Antibody Variants Against a DeoR-Type Helix-Turn-Helix Protein

The target is an HTH deoR-type domain-containing protein from Eubacteriales, and the sequence used may be one domain of it.

Target sequence: MSPSERRSAILRLLCKRRHETATNLAEEFGVSERTIRADLVILSCYYPIQVLRGRYGGGASLPNWFHMESKTLSPKQEALLRKLRGTLDGDDLQVLNSILAQFALYWEYR

Its binding site is mostly helical, with nonpolar side chains set among charged ones. The binder is an antibody Fv with a heavy chain (HC) and a light chain (LC).

Starting design: VH: QVQLQESGPGLVKPSETLSLTCTVSGFSVSRGYWHWVRQAPGKGLEWLGVIDSEGSSGYNTPFTSRLTISVDTSKNQFSLKLSSVTAADTAVYYCARGMGYIIVHWGQGTLVTVSS VL: EIVLTQSPDFQSVTPKEKVTITCRASQSVSYMLHWYQQKPDQSPKLLIKHASTLESGIPSRFSGSGSGTDFTLTINSLEAEDAATYYCQQGDSGPLTFGQGTKLEIK

A model of the two together, with the target as the first chain:
């Protein structure tokens, strides 16, 4: 298992377990706790992982509101909403734009 | 070295509760993941459930209404209770330690027969 | 529930031959696929974790491969002591599930 594959697996586990110790992750993946802590620091740069310190070599938690399997619009649903933007104005247009910003598959701006 | 040993009655009457205990040595039951798995005679392995290091339990779907897994930290044991048993519950029952959901240490297994 | 389907159900093999057992998951389990060996009248024994990582103390003639939905256990140069039933198990999503098993017999 490559380091990249291991980090993806750690993220997948945290999405389901919500928290885990570095000691348990090190045993599960057959690496040192130091390696796990480095992985968690890297992951925390991209995901809302809280890196924990303390007994059992620390660990990580992932807030309950975060999900990798977030619902997104299908391509057909997104296309329909984009078409409808031209027929709306005012508050309705702003609500439609917020729906697209939250649930569209493609990122459009920063 | 981690060792697990099942204990309990080998014969249970239909409609009664099957109760088994797993005694753990070489590791604390207050840490890790503790699984129950069964195997009907001549059949494959069936996962029953787990209790995790935080005391939360997860059960296989057919058993959610009649299975309870619990921990006794003072005796370093974890237990299984399966209510309302039928002949279909006749099996060898294994307790096991997991590295999460990887099952790494298995007890020797105990046969439980459900018969009137 | 994730269904794991093993192939074949039975195989009678000659010592020193290469044996391949497959496991197919009904949906992706990533690398969270593990292999167990169960000899007659014994408890299962972990062979391979995370699809391809050999457990400590397991002979190097055992190897695993795959990810996602398709996984393979290979025994290179089969030995008589390898007569057993082999199970795949996914640990990606609850409930944990096992394949139906593959029984190997030695001629």
């Amino acid at each position: 298992m490559s380091p990249s594959e291991r980090r993806s697996a750690i993220l997948r586990l945290l999405c389901k377990r919500r928290h885990e110790t570095a000691t348990n992750l090190a045993e599960e993946f057959g690496v040192s706790e130091r390696t796990i802590r480095a992985d968690l620091v890297i992951l925390s740069c991209y995901y809302p992982i809280q890196v924990l310190r303390g007994r059992y070599g620390g660990g990580a938690s992932l807030p309950n509101w975060f999900h990798m399997e977030s619902k997104t619009l299908s391509p057909k649903q997104e296309a329909l909403l984009r078409k409808l933007r031209g027929t709306l104005d005012g508050d309705d247009l702003q609500v439609l734009n917020s729906i697209l910003a939250q649930f569209a598959l493609y990122w459009e701006y920063r | 070295q981690v060792q697990l040993q099942e204990s309990g009655p080998g014969l249970v009457k239909p409609s009664e509760t099957l109760s088994l205990t797993c005694t753990v040595s070489g590791f604390s039951v207050s840490r890790g993941y503790w699984h129950w798995v069964r195997q009907a005679p001549g059949k494959g392995l069936e996962w029953l459930g787990v209790i995790d290091s935080e005391g939360s339990s997860g059960y296989n779907t057919p058993f959610t209404s009649r299975l309870t897994i619990s921990v006794d930290t003072s005796k370093n044991q974890f237990s299984l209770k399966l209510s309302s048993v039928t002949a279909a519950d006749t099996a060898v029952y294994y307790c096991a330690r997991g590295m999460g959901y990887i099952i790494v240490h298995w007890g020797q297994g105990t046969l439980v027969t459900v018969s009137s | 529930e994730i269904v794991l389907t093993q192939s074949p159900d039975f195989q009678s093999v000659t010592p020193k031959e290469k044996v391949t057992i497959t496991c197919r998951a009904s949906q992706s389990v990533s690398y969270m696929l593990h292999w167990y060996q169960q000899k007659p009248d014994q408890s299962p024994k972990l062979l391979i974790k995370h699809a391809s990582t050999l457990e400590s103390g397991i002979p190097s003639r055992f190897s695993g491969s795959g990810s996602g939905t398709d996984f393979t256990l290979t025994i290179n140069s089969l030995e008589a002591e390898d007569a057993a039933t082999y199970y795949c198990q996914q640990g990606d999503s609850g409930p944990l599930t096992f394949g139906q098993g593959t029984k190997l017999e030695i001629k």

Numbering runs sequentially along each chain, rather than by an antibody scheme. The target's site includes A9, R12, L13, K16, R17, N24, E27, E28 and F29 in helices, and M1, H19 and E20 in loops. All structures and outcomes here are computed predictions, not measurements. Each candidate makes one replacement in the template, the best design so far, and is compared with it.

LC M32->F: keep or toss? Keep; predicted binding improves. The methionine, in CDR-L1, rests against target A9. Phenylalanine holds that contact and also reaches target R12 and L13. Its broad ring probably covers more of the nonpolar surface on this helix, which includes the hydrocarbon stem of the arginine. LC F32 enters the template.

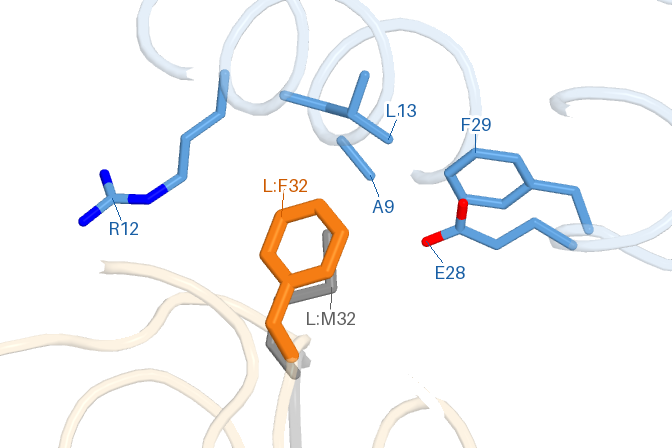
LC M32->F beside target A9, R12, L13, E28 and F29, with the old side chain gray, the new one orange and target residues blue. Dashes in these pictures mark polar contacts in a single prediction; a bond that most other predictions lack is treated as absent in the text.

With LC H50->W, would the binder hold the target more firmly? No, it is predicted to hold far less firmly. The histidine, in CDR-L2, lies against target M1, E28 and F29. With tryptophan, the complex cannot be modelled with confidence, so the new contacts are unknown. The double ring may be too bulky for a space that suits histidine. The template stays as it is.

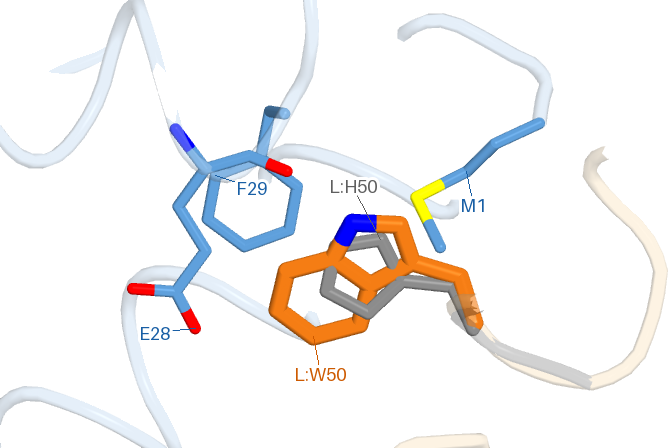
LC H50->W, laid onto the template's pose, with target M1, E28 and F29.

If LC S30->R were adopted, would it be worth keeping? No, computed binding declines sharply. The small CDR-L1 serine sits against target R12, and the arginine variant finds no reliable placement. A likely reason is that a long, positive side chain is both crowded and repelled near target R12 and K16. Serine stays.

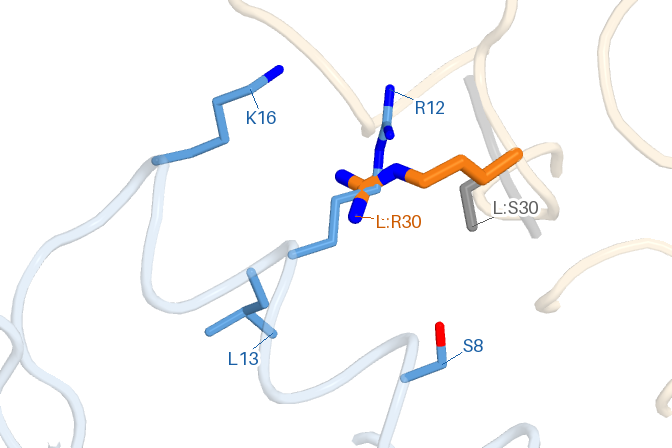
LC S30->R, laid onto the template's pose, with target S8, R12, L13 and K16.

Suppose HC R31->N were swapped in. Would that be an upgrade? No, a predicted downgrade. The arginine, in CDR-H1, leans on target Y56, whereas asparagine makes no lasting contact with the target. Arginine's long stem and flat tip suit an aromatic neighbour, and the small amide probably cannot supply the same surface. The template keeps arginine.

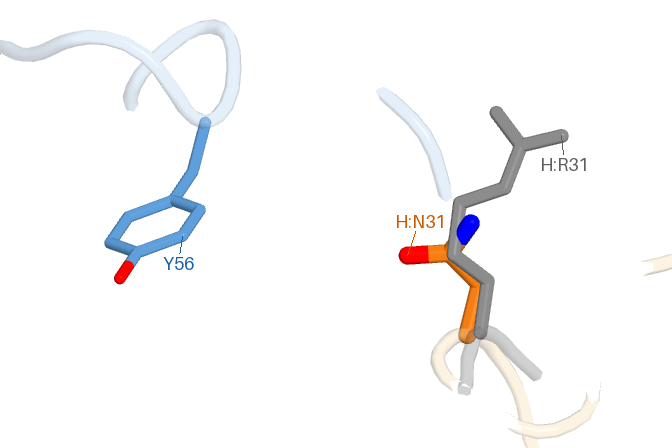
HC R31->N with target Y56.

Does LC D92->W favour or disfavour binding? It strongly disfavours predicted binding. The aspartate, in CDR-L3, touches target R12 and forms salt bridges with both R12 and K16. No trustworthy arrangement emerges for the tryptophan variant. A large neutral ring cannot make those salt bridges, so lost charge pairing is a plausible cause, perhaps with crowding as well. Aspartate is retained.

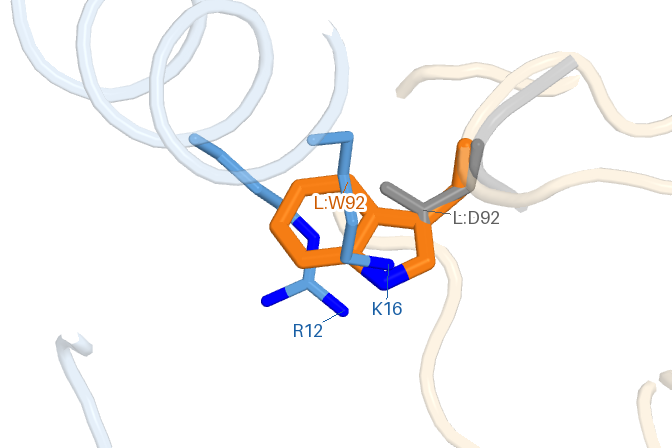
LC D92->W, laid onto the template's pose, with target R12 and K16.

If the binder carried LC F32->I, would its binding get stronger? No, it is expected to weaken greatly. Phenylalanine spans target A9, R12 and L13, while the isoleucine variant's position on the target is uncertain. Both side chains are nonpolar, so that property alone seems insufficient. Isoleucine is shorter and branches close to the backbone, which may keep it from covering the patch. Phenylalanine stays.

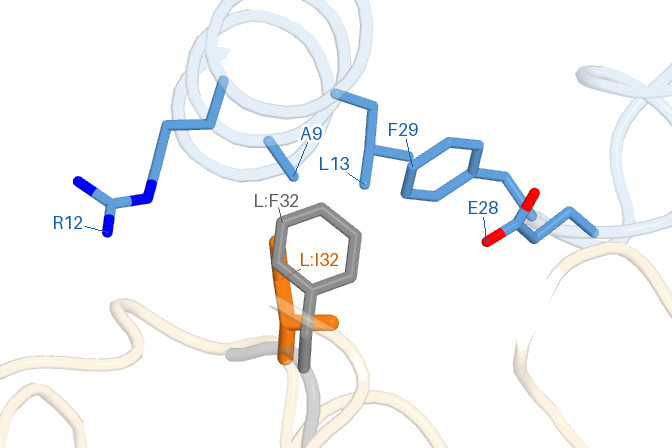
LC F32->I with target A9, R12, L13, E28 and F29.

LC H50->R: keep or toss? Toss; modelled binding is far worse. Histidine fits against target M1, E28 and F29. Arginine could in principle pair with the glutamate, yet this candidate yields no dependable structure of the complex. A nearby opposite charge is apparently not enough, perhaps because the long chain fits poorly where a compact ring sat. The template is unchanged.

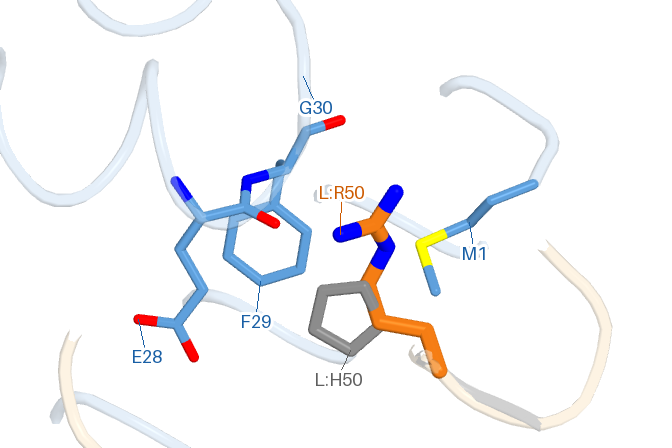
LC H50->R, laid onto the template's pose, with target M1, E28, F29 and G30.

With HC R31->H, would the binder grip the target more firmly? No, its predicted grip is about the same. Histidine preserves arginine's contact with target Y56 and adds a hydrogen bond to target N24. Taken with the asparagine result, this suggests that a flat group against the tyrosine is the useful feature, while the added bond brings no clear gain. Arginine remains in the template.

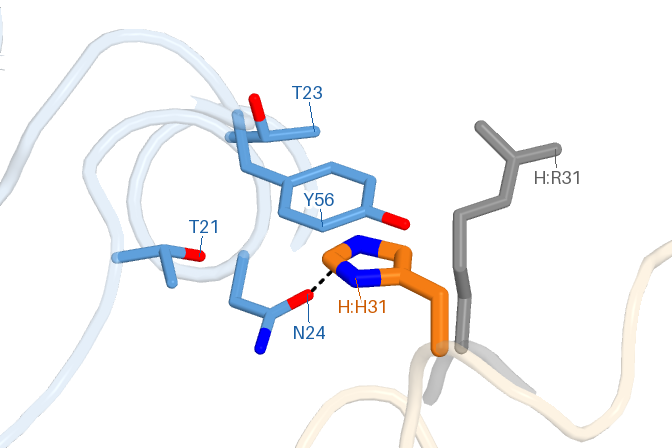
HC R31->H with target T21, T23, N24 and Y56.

If LC F32->T were adopted, would it be worth keeping? No, predicted binding falls steeply. The ring's contacts with target A9, R12 and L13 disappear, and threonine makes no consistent contact in their place. Like isoleucine, it is short and branched near the backbone, and it is polar besides. The position appears to need reach and nonpolar area, which methionine partly supplies and phenylalanine supplies better. The template keeps its ring.

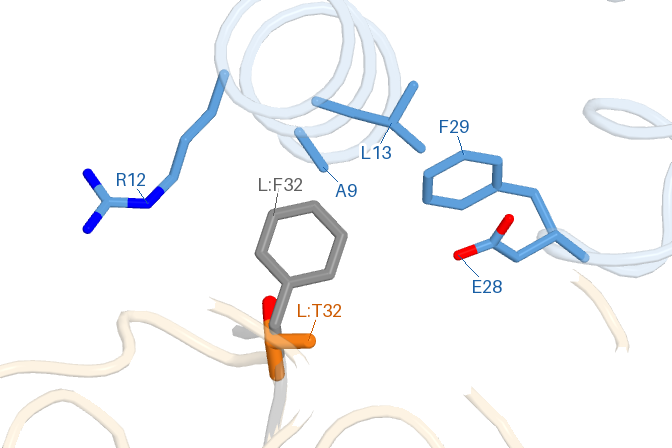
LC F32->T with target A9, R12, L13, E28 and F29.

Suppose HC G100->N were swapped in. Would that be an upgrade? No, it is a large computed downgrade. This CDR-H3 glycine only grazes target R17 and E28, and with asparagine the binder cannot be placed reliably. Such light contacts do not explain the loss. There may be no room for a side chain, or the loop may need a backbone shape that glycine adopts most easily. Glycine stays.

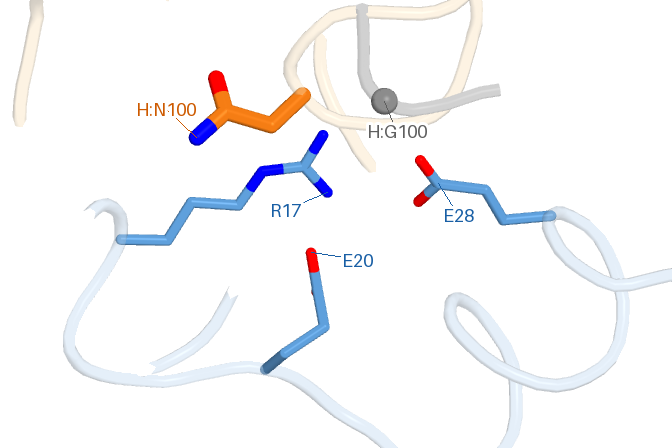
HC G100->N with target R17, E20 and E28.

Does LC Y31->I favour or disfavour binding? It favours predicted binding. The CDR-L1 tyrosine contacts target M1 and E5 and hydrogen bonds to E5. Isoleucine gives these up and settles against target A9, while elsewhere LC H50 gains a hydrogen bond to target E28. A compact nonpolar side chain suits alanine's methyl group and may let the neighbouring loop seat better. LC I31 joins LC F32 in the template.

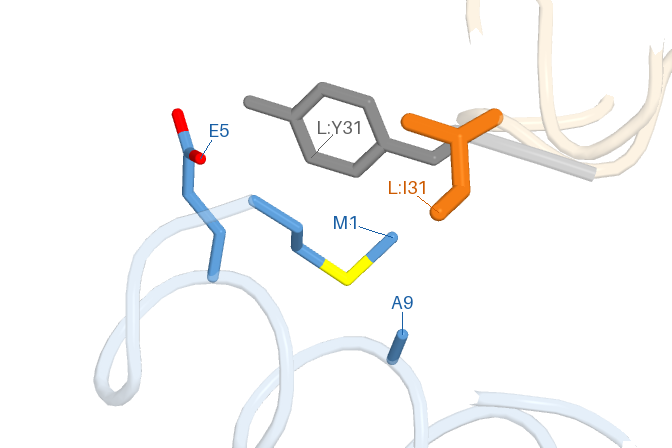
LC Y31->I with target M1, E5 and A9.

If the binder carried HC E54->G, would its binding get stronger? No, it is expected to stay about the same. The glutamate, in CDR-H2, just brushes target H19, and glycine has no persistent contact. This side chain seems to contribute little in the template's pose. The replacement is not carried forward.

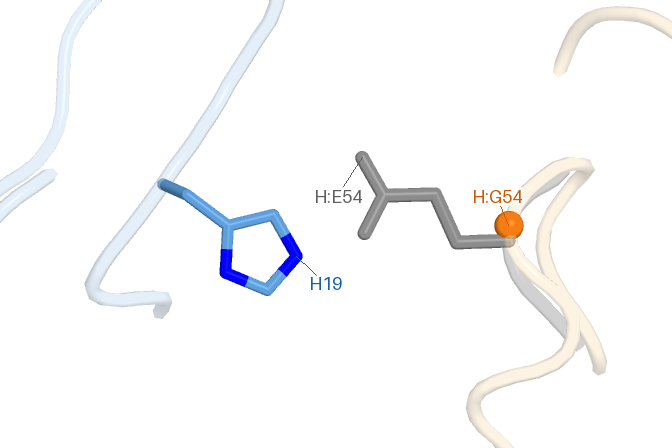
HC E54->G with target H19.

LC H50->S: keep or toss? Toss; predicted binding worsens. Histidine lies against target M1, E28 and F29 and now hydrogen bonds to E28. Serine offers only a hydrogen bond to the backbone of E28, and the binder shifts. HC D52 gains a hydrogen bond to target H19, HC E54 comes against that same histidine, and HC Y101 gains a backbone hydrogen bond with target E28.

The shift also costs the salt bridge from HC R97 to target E27, the contact of HC M99 with target E28, and the backbone hydrogen bond between LC S28 and target R12. The gains apparently fail to repay these losses and the missing ring, so histidine stays.

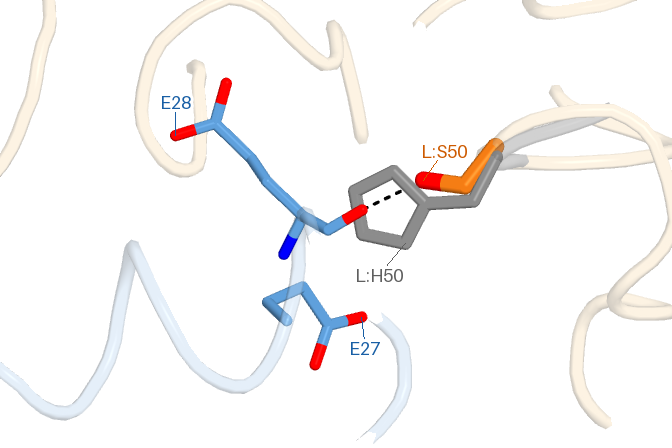
LC H50->S, with the template laid onto the new pose, beside target E27 and E28.

With LC G94->I, would the binder hold the target more firmly? Yes, it is predicted to hold more firmly. Neither glycine nor isoleucine at this CDR-L3 position makes sustained contact with the target, so the contacts do not explain the gain. One possibility is that a less flexible residue steadies the loop carrying LC D92 and LC S93. LC I94 enters the template.

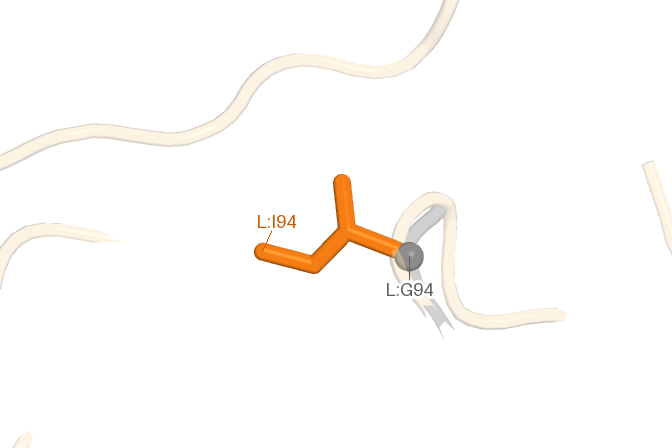
LC G94->I, with no target residue close enough to be drawn.

If LC H50->Y were adopted, would it be worth keeping? No, modelled binding declines. Tyrosine reproduces histidine's contacts with target M1, E28 and F29, including the hydrogen bond to E28. However, HC I102 loses its contact with that glutamate. The larger ring may disturb the way the two chains share target E28, a cost that its own contacts would not reveal. The template keeps histidine.

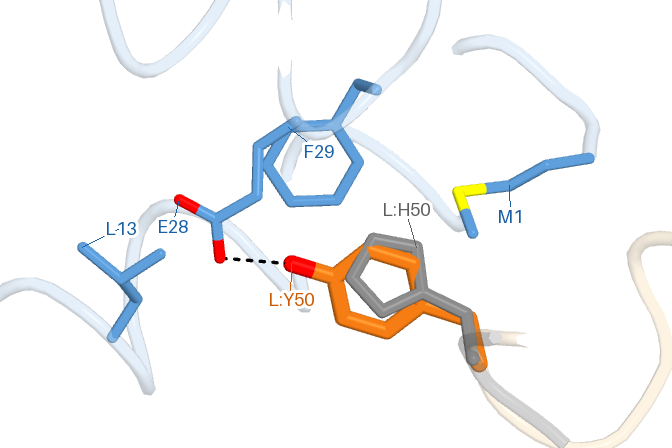
LC H50->Y with target M1, L13, E28 and F29.

The best design of the series carries LC Y31->I, LC M32->F and LC G94->I, with HC unchanged. Its predicted binding is far better than the starting design's, and its interface is modelled with confidence.

Final design: VH: QVQLQESGPGLVKPSETLSLTCTVSGFSVSRGYWHWVRQAPGKGLEWLGVIDSEGSSGYNTPFTSRLTISVDTSKNQFSLKLSSVTAADTAVYYCARGMGYIIVHWGQGTLVTVSS VL: EIVLTQSPDFQSVTPKEKVTITCRASQSVSIFLHWYQQKPDQSPKLLIKHASTLESGIPSRFSGSGSGTDFTLTINSLEAEDAATYYCQQGDSIPLTFGQGTKLEIK

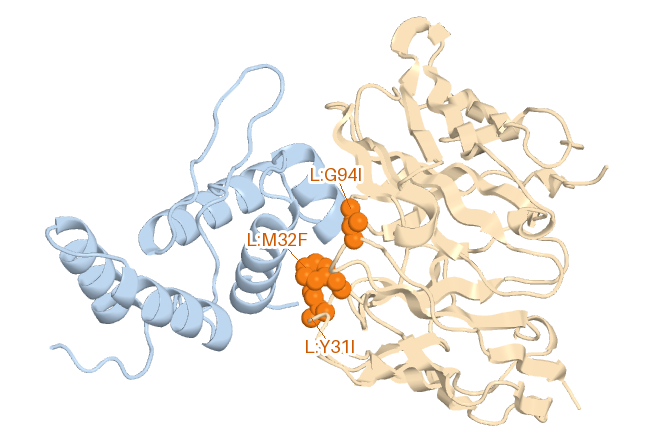
The whole final complex, with the target pale blue, the binder pale orange and the side chains that differ from the start as orange spheres.

Against this target, the predictions favour nonpolar cover for the helix bearing A9, R12 and L13. That means a broad ring at LC 32, where short, branched side chains do badly, and a compact nonpolar residue at LC 31. Around target R12 and K16 they favour acidic and small polar partners: LC D92 makes the salt bridges, LC S93 hydrogen bonds to K16, and LC S30 and the backbone of LC S28 meet R12. Isoleucine is preferred to glycine at LC 94, apparently for indirect reasons.

Against target M1, E28 and F29, histidine at LC 50 outranks every alternative tried, probably because it combines a small ring with hydrogen bonding. HC completes the interface, with HC R97 pairing with target E27, HC M99 covering E27 and E28, HC I102 touching E28, HC Y101 lying against R17, and HC Y33 hydrogen bonding to E20. These HC roles rest on modelled contacts alone, since none of those residues is varied. At HC 31, arginine or histidine is favoured over asparagine, although the contact with target Y56 is not among the final design's main ones.

The predictions argue against a long positive side chain at LC 30, trading the acid at LC 92 for a bulky ring, enlarging or shrinking LC H50, and giving up the glycine at HC 100 for asparagine.